Designing a minibinder against a CHRD domain protein

An aspartate just past the end of a helix puts a negative charge amid the small, mostly nonpolar side chains of this site. The target is a CHRD domain-containing protein from the Terrabacteria group, possibly one domain of it.

Target sequence: MSARARRTVAGLTAAALLTLTLAPGAAAGGRPFTTDLTGEAEVSATGVPNQGDLDGFGTAELTINPGLGQVCWSIEVSDVETITAAHIHVSPVISAGPVVVPLNPYASGCVDVDRELALAIIHDPSAYYVNVHNATYPAGALRGQLGR

Starting binder, 85 residues: QSEREKVQELFDKARELIDAYGSDSSTAAPYLEQLENLLRHAEEIERNEHKIGYRVQLKALYEMLKKFVEALKNGDDEAIEAVFQ

Predicted complex (target, then binder):
């Protein structure tokens, strides 16, 4: 294993970094989601798996709040090239699907969304996925579905 | 057929047509009419769908197909490649 070229500095573990543990019902209506991001989970437009960065790994934590019309996120990645974009996509089938929420900047933030979109994600989270892109993997480097 | 299955079939059909397109916009003409028909069909189903969750999914599919069809009509290969980015 040649250098994965990465020496991730302190604060690598996003979940451990977030001592801000909130019980789900303590937030003002936000629903929390956590998913692992892997290259094996990336798929081609025709559903062929393993299209991402197979050496990479990440985690995403999201809060989706229909009452505020808001999505907030925190994404940590390792062993991937520079991230150029991150999104929530929709695909109720195993394939690449359209973007529904840009997540910019990729590492963390909040964005306003239509209340209907926030409700749709909470209603059927398995139809939605988070991914990150880079120059080597423009269709997606790491992916994780928001539900099972 | 459940509403979930209808939505999944539309996503599957879109995937099938996009796969059949190939990599060259100049050869897309046989698929453009089918893609336009799928676009109208998805819009009709979305308009009649009362469950917010499926309407959101159908609207996202519709908007993606609309961008894809427009890129094909313009011969914009960069936009075609970007539809999943």
């Amino acid at each position: 294993m040649s250098a994965r070229a990465r020496r991730t500095v302190a604060g690598l573990t996003a979940a451990a970094l977030l001592t801000l543990t909130l019980a789900p019902g303590a937030a003002a209506g936000g629903r929390p989601f956590t998913t692992d991001l892997t290259g094996e989970a990336e798929v081609s437009a025709t559903g062929v798996p393993n299209q991402g960065d197979l050496d990479g790994f990440g985690t995403a934590e999201l809060t989706i709040n229909p009452g505020l019309g808001q999505v907030c996120w925190s994404i940590e990645v390792s062993d991937v090239e520079t991230i150029t974009a991150a999104h929530i996509h929709v695909s109720p089938v195993i394939s690449a699907g359209p973007v529904v929420v840009p997540l910019n900047p990729y590492a963390s933030g909040c964005v306003d969304v239509d209340r209907e979109l926030a409700l749709a994600i909470i209603h059927d989270p398995s139809a939605y996925y988070v991914n990150v892109h880079n120059a080597t993997y423009p269709a997606g480097a790491l992916r994780g579905q928001l539900g099972r | 057929q459940s509403e979930r299955e209808k939505v999944q079939e539309l996503f599957d059909k879109a995937r099938e047509l996009i796969d059949a397109y190939g990599s060259d916009s100049s050869t897309a003409a046989p698929y453009l009419e089918q893609l336009e028909n799928l676009l109208r069909h998805a819009e009709e189903i979305e308009r009649n769908e009362h469950k917010i969750g499926y309407r959101v999914q159908l609207k996202a599919l519709y908007e993606m197909l609309k961008k894809f069809v427009e890129a094909l009509k313009n011969g914009d290969d960069e936009a075609i490649e970007a539809v999943f980015q």

Every structure and binding effect described here is predicted by computation, not measured.

That aspartate is Asp124. The target residues discussed are Ala45, Thr46 and those numbered 90 or higher; all others belong to the binder. At the start, binder helix 1 lies along the target loops around Pro92 and Ala45, while helix 3 runs from target Glu116 past Asp124 to Pro98. Each step modifies the running best and is compared with it.

1. What follows from asparagine in place of Arg4, histidine in place of Gln57 and valine in place of Ala60? Result: The design is predicted to bind far worse. Arg4 in helix 1 loses its salt bridge to target Asp124, and in helix 3 His57 hydrogen-bonds to Tyr128 instead of Asp124. Val60 fits more closely against Val90 and Pro98, but the binder shifts. Losing both original links to the aspartate may be the cost.

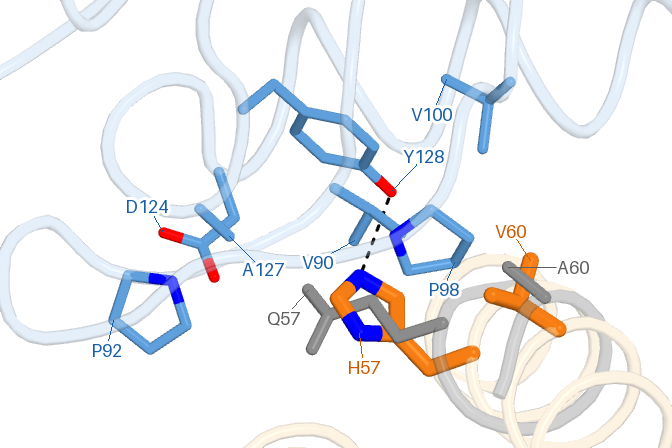
Histidine in place of Gln57 and valine in place of Ala60 near target Val90, Pro98, Asp124 and Tyr128, with old side chains gray, new ones orange and target residues blue. Dashes in these pictures mark polar contacts in a single prediction; some don't hold up in repeat predictions, and the text doesn't count them.

2. How does helix 3 take lysine in place of Gln57 and tryptophan in place of Met64? Result: The modelled interaction gets much weaker. Lys57 forms a salt bridge with target Asp124 but gives up Val90, while Trp64 covers Gly97 as well as Pro98. Ile52 leaves target Glu116, and the binder's Glu46 comes near that like charge, which may offset the new bridge.

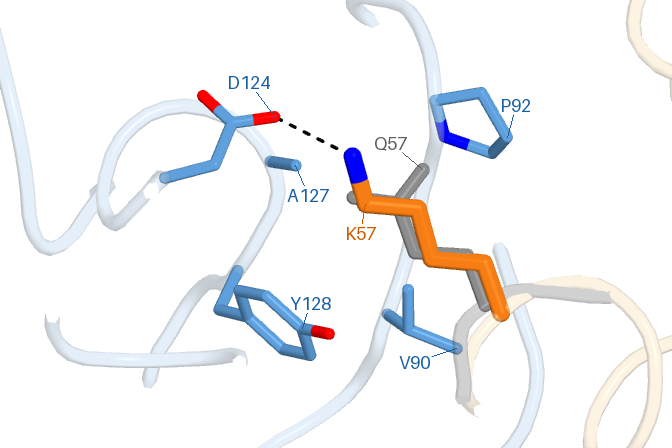
Lysine in place of Gln57, with target Val90, Asp124 and Tyr128.

3. What about arginine in place of Gln8, threonine in place of Val56 and alanine in place of Leu61? Result: This variant underperforms badly in silico. No reliable binding arrangement emerges, so only the old contacts offer clues. Gln8 rests on target Pro92 and Val93, Leu61 grazes Pro98, and Val56 nestles against Glu116, Leu117 and Ala120, a patch that may not suit threonine's hydroxyl.

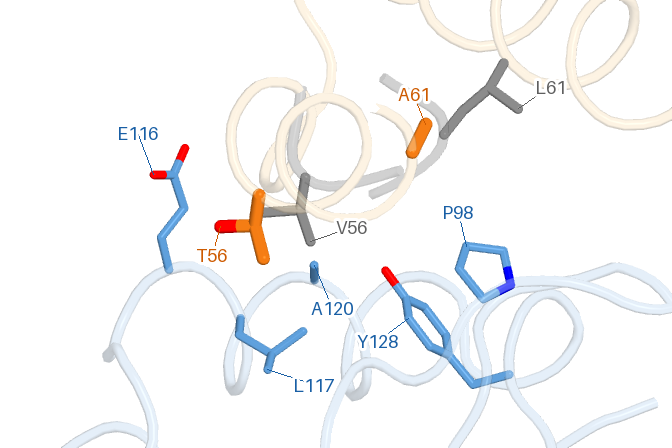
Threonine in place of Val56 and alanine in place of Leu61, with target Pro98, Glu116, Leu117 and Ala120.

4. What comes of threonine in place of Arg4, leucine in place of Ile52 and tyrosine in place of Phe84? Result: The combination is computed to be strongly unfavorable. Again the binder cannot be placed with confidence. Threonine cannot reproduce the salt bridge to target Asp124, but Ile52's packing on Glu116 and Phe84's on Ala45 could also be disturbed.

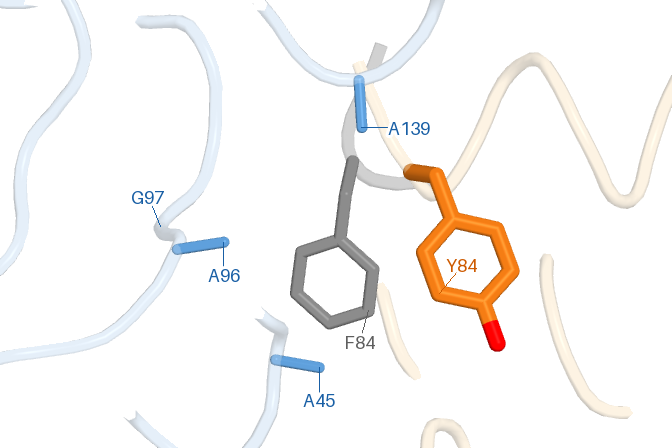
Tyrosine in place of Phe84, laid onto the earlier design's pose, near target Ala45 and Ala96.

5. How does the binder fare with methionine in place of Arg55, alanine in place of Leu61 and tryptophan in place of Phe84? Result: It is far inferior by the score. Uncharged Met55 cannot keep helix 3's salt bridge to target Glu116. Trp84 in helix 4 reaches Ala96 as well as Ala45, and Ala61 still only brushes Pro98. The binder moves, also breaking Arg4's bridge to Asp124.

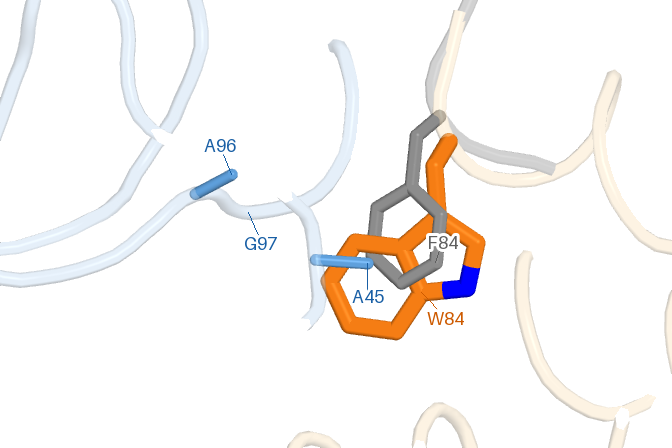
Tryptophan in place of Phe84, with target Ala45, Ala96 and Gly97.

6. What happens with glutamate in place of Gln8 and lysine in place of Gln57? Result: Predicted binding is much worse. Lys57 again pairs with target Asp124, but Arg4 stops doing so, and Glu8 has no lasting hold on Pro92 or Val93. As in step 2, binder Glu46 approaches target Glu116, suggesting that lysine seats helix 3 less well.

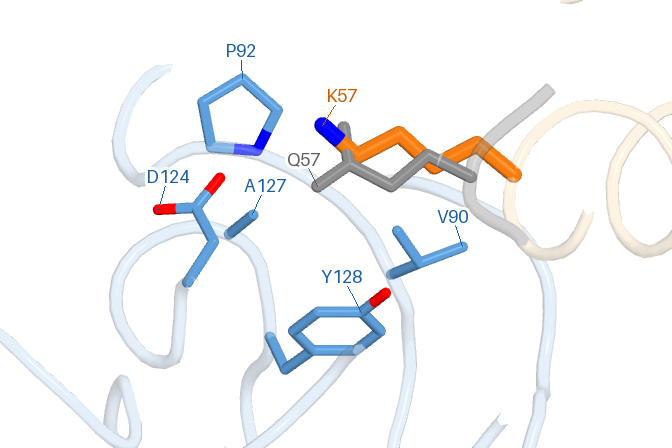
Lysine in place of Gln57, near target Pro92, Asp124 and Tyr128.

7. What is the effect of tyrosine in place of Arg4, serine in place of Lys51 and proline in place of Glu78? Result: The modelled interaction weakens sharply. Tyr4 trades the salt bridge with target Asp124 for packing and a backbone hydrogen bond at Pro92, and Gln57 lets go of Asp124 too. Positions 51 and 78 make no steady target contact, though proline could strain helix 4.

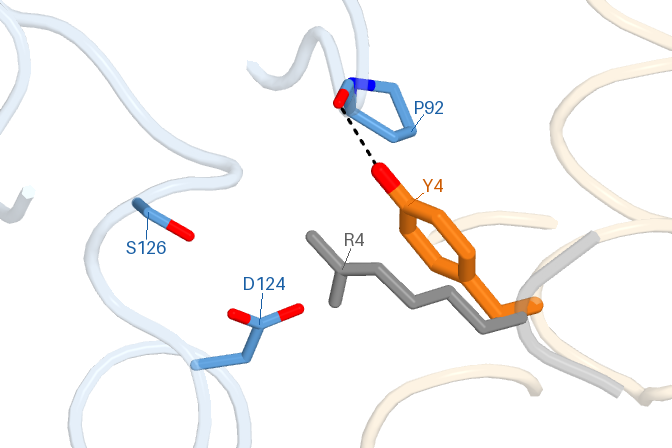
Tyrosine in place of Arg4, with target Pro92, Asp124 and Ser126.

8. How does helix 3 respond to valine in place of Gly53 and tryptophan in place of Met64? Result: The design is predicted to bind better and becomes the running best, the first change to it. Glycine hardly reaches the target, whereas Val53 packs against His123 and Asp124, apparently filling a gap. Trp64 spreads its flat ring over Gly97 and Pro98. It did the same in step 2, so it is no guarantee alone, but both replacements carry forward.

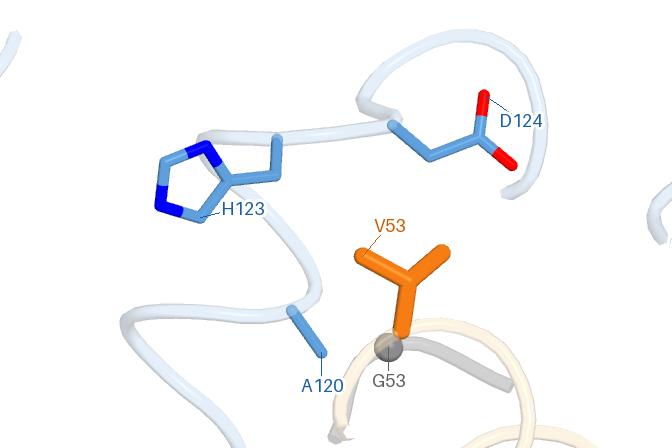
Valine in place of Gly53, with target Ala120, His123 and Asp124.

9. What about lysine in place of Gln8, leucine in place of Phe11 and isoleucine in place of Val53? Result: The variant falls far behind in silico. Lys8 and Leu11 lose their grip on the target stretch from Val90 to Val93, where Phe11's broad ring had covered Val90, Ser91 and Pro92. Ile53 keeps His123 but exchanges Asp124 for Ala120. The binder shifts, plausibly because helix 1 has lost its footing.

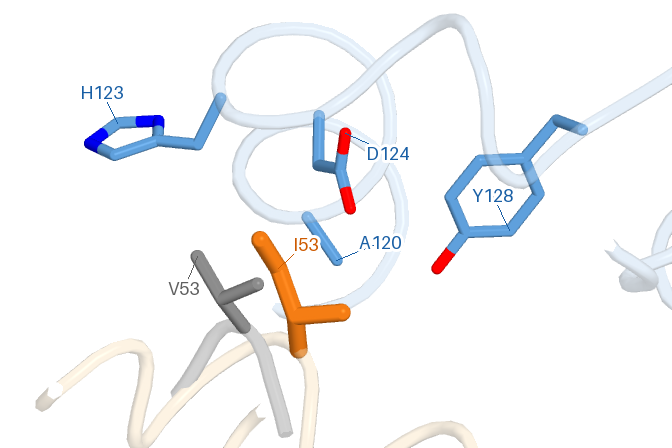
Isoleucine in place of Val53, with target Ala120, His123 and Asp124.

10. What follows from glutamate in place of Gln8, glutamine in place of Arg15 and aspartate in place of Glu70? Result: The modelled interaction gets stronger, and all three enter the running best. Gln15 in helix 1 keeps arginine's contact with target Ala45 and adds hydrogen bonds to Ser95 and the Ala96 backbone. An amide, able to donate and accept, may suit this uncharged loop. Glu8 here retains Pro92 and Val93, unlike in step 6, and Asp70 has no steady target contact.

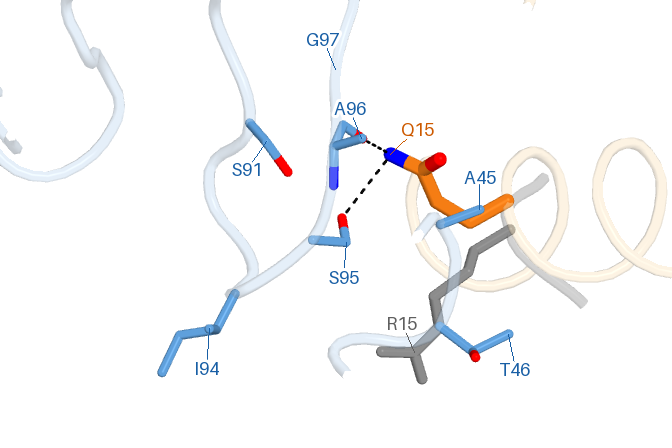
Glutamine in place of Arg15, with target Ala45, Ser95 and Ala96.

11. What do tyrosine in place of Arg55 and tyrosine in place of Trp64 do? Result: The pair is computed to be very unfavorable. Tyr55 forfeits the salt bridge to target Glu116, and the smaller ring of Tyr64 keeps Pro98 but not Gly97. Gln85 also leaves Pro138. Either the lost charge pair or the reduced coverage could be responsible.

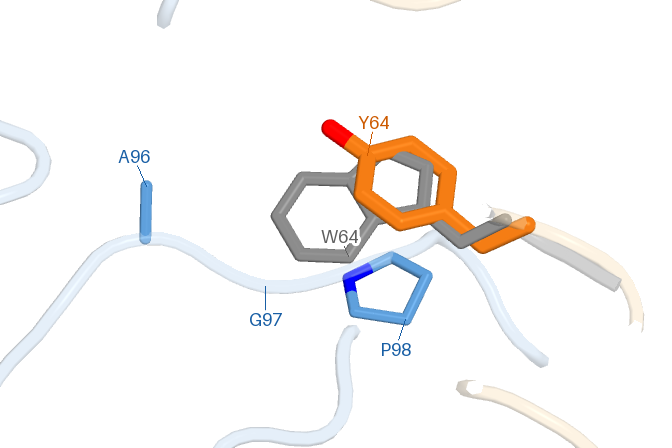
Tyrosine in place of Trp64, with target Gly97 and Pro98.

12. How do arginine in place of Gln15, methionine in place of Val56 and asparagine in place of Gln57 fare? Result: The design is predicted to bind much worse. Arg15 swaps the hydrogen bonds to target Ser95 and Ala96 for one to the Ala45 backbone. Met56 touches the same residues as valine. The shorter Asn57 bonds to Tyr128 instead of Asp124, echoing step 1, and Trp64 slips off Gly97.

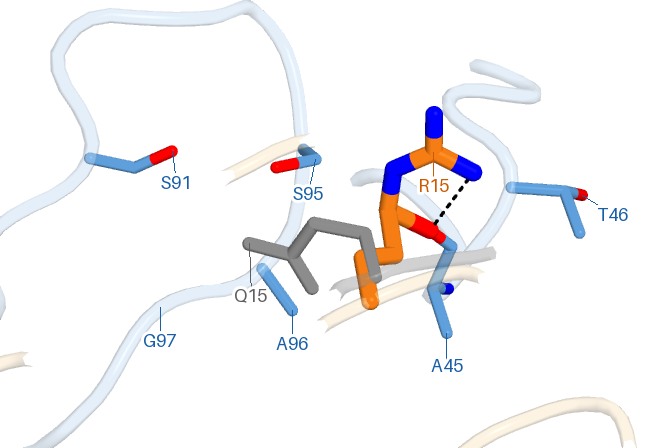
Arginine in place of Gln15, with target Ala45, Thr46, Ser95 and Ala96.

13. What comes of glutamine in place of Glu8, glutamine in place of Arg55 and leucine in place of Phe84? Result: By the score, this is greatly inferior. None of the new side chains holds the target steadily, and Gln15 loses its bond to Ala96. Gln8 served in earlier designs and Phe84 by now only skims Ala139, so the missing salt bridge from position 55 to target Glu116 is the likeliest cause.

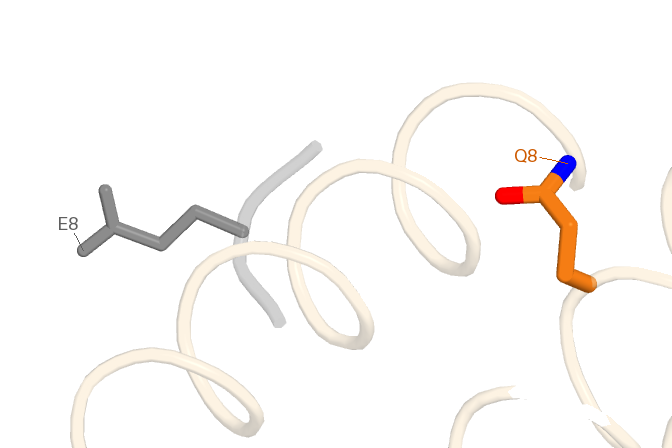
Glutamine in place of Glu8, with the old binder laid onto the new pose and no target residue close enough to draw.

14. What happens with asparagine in place of Ile52 and leucine in place of Val53? Result: The computed interaction becomes far weaker. Polar Asn52 scarcely meets target Glu116, where isoleucine packed, and Leu53 keeps His123 but loses Asp124. Gln15 also drops its bond to Ser95. This part of helix 3 may need compact, branched, nonpolar side chains.

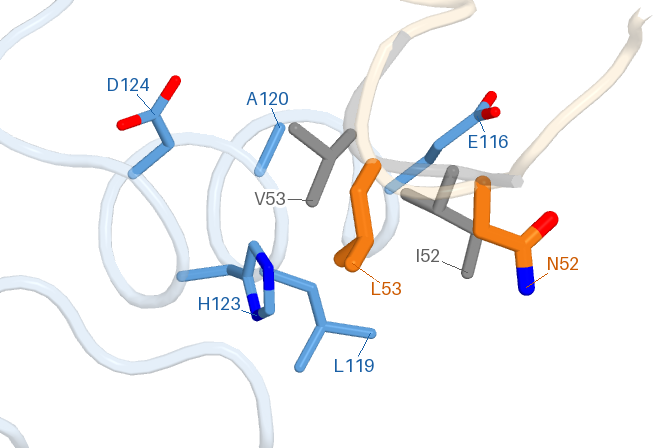
Asparagine in place of Ile52 and leucine in place of Val53, with target Glu116, His123 and Asp124.

15. What about histidine in place of Arg4, valine in place of Asp12 and tyrosine in place of Phe84? Result: The variant underperforms by a wide margin in silico. His4 does not hold target Asp124, Val12 moves from Val93 to Ile94, and Tyr84 remains marginal. Arg55 loses Glu116 as well, so the undoing of both arginine bridges probably matters.

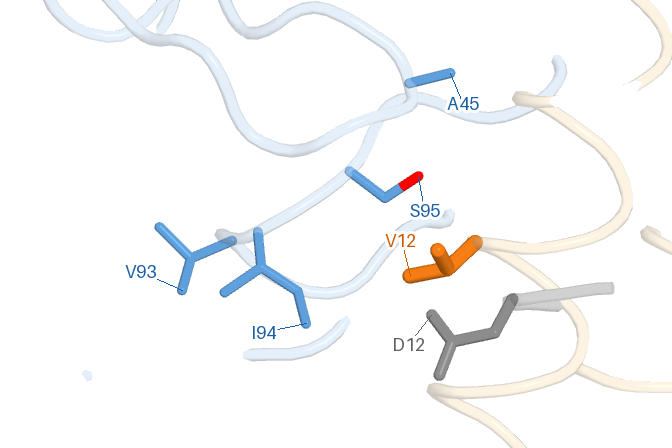
Valine in place of Asp12, with target Val93 and Ile94.

16. What is the effect of alanine in place of Leu17 and glutamine in place of His41? Result: Binding is predicted to be worse, though less drastically. Neither position, in helices 1 and 2, steadily touches the target before or after, so the contacts offer no explanation. Trimming leucine might loosen the binder's own packing.

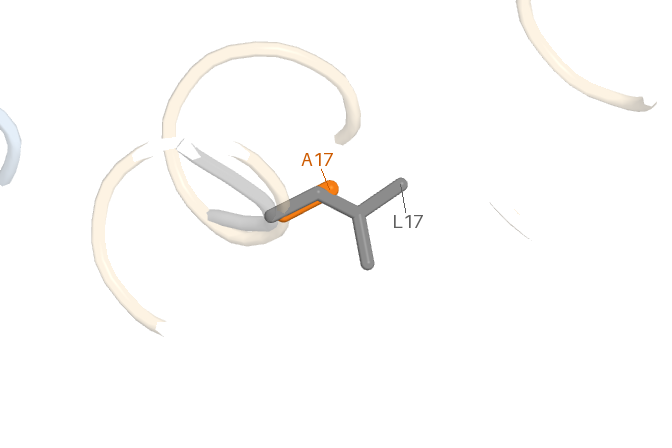
Alanine in place of Leu17, with no target residue close enough to draw.

17. How do lysine in place of Asp12, glutamine in place of Tyr21 and asparagine in place of Thr27 fare? Result: The design outperforms the running best in silico and succeeds it. Lys12 lies against target Val93 as aspartate did, perhaps helped by its longer hydrocarbon stem. Positions 21 and 27 make no steady target contact, and Gln15 loses its bond to Ser95, so the contacts do not account for the gain.

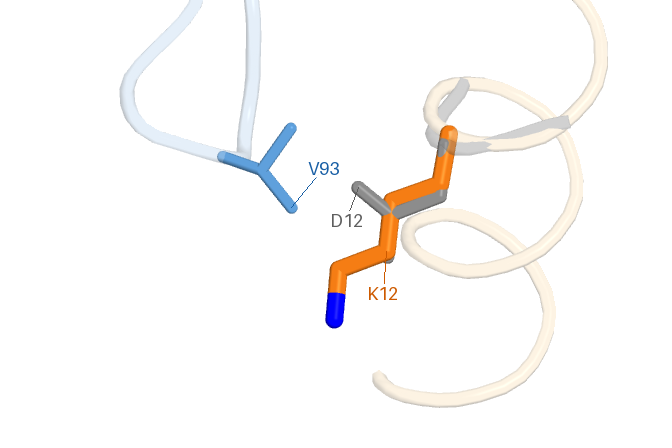
Lysine in place of Asp12, with target Val93.

The best design overall combines steps 8, 10 and 17. It is predicted to bind far better than the start, with a confidently modelled interface.

Final binder: QSEREKVEELFKKAQELIDAQGSDSSNAAPYLEQLENLLRHAEEIERNEHKIVYRVQLKALYEWLKKFVDALKNGDDEAIEAVFQ

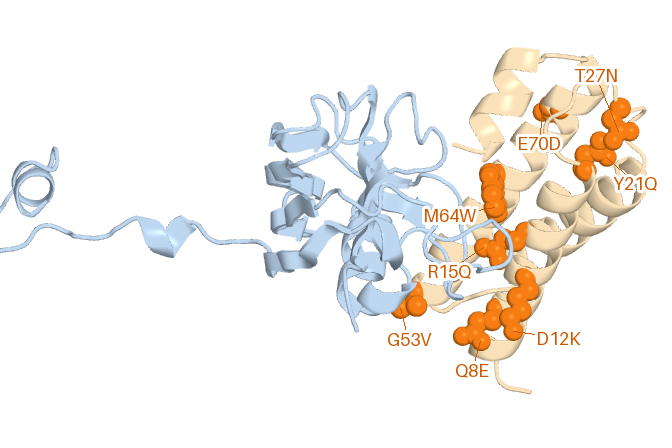
The final complex, target pale blue and binder pale orange, with side chains that differ from the start as orange spheres.

What does this target want? Replacements always came in groups, so single preferences are inferences. On helix 3, the predictions favor arginine at 55 to pair with target Glu116 and glutamine at 57 to hydrogen-bond with Asp124. Around these they favor branched nonpolar side chains: Ile52 on Glu116, Val53 on His123 and Asp124, and Val56 on Glu116, Leu117 and Ala120. A broad ring at 64, here tryptophan, covers Gly97 and Pro98.

On helix 1, they favor aromatic Phe11 over target Val90 to Pro92, with the stems of Glu8 and Lys12 against Val93. Gln15 supplies an amide that finally bonds to Ser91 and the Ala96 backbone. Asp19 on Ala45 and Thr46, and Gln85 on Pro138, complete the interface. Arg4 seems worth keeping, since every variant replacing it fares far worse in the models, although its bridge to Asp124 is not among the final contacts.

The predictions argue against removing the charge at 55, putting histidine, lysine or asparagine at 57, enlarging Val53, making 52 or 56 polar, and shrinking the rings at 11 or 64. They also caution against accepting a new contact at the price of established ones.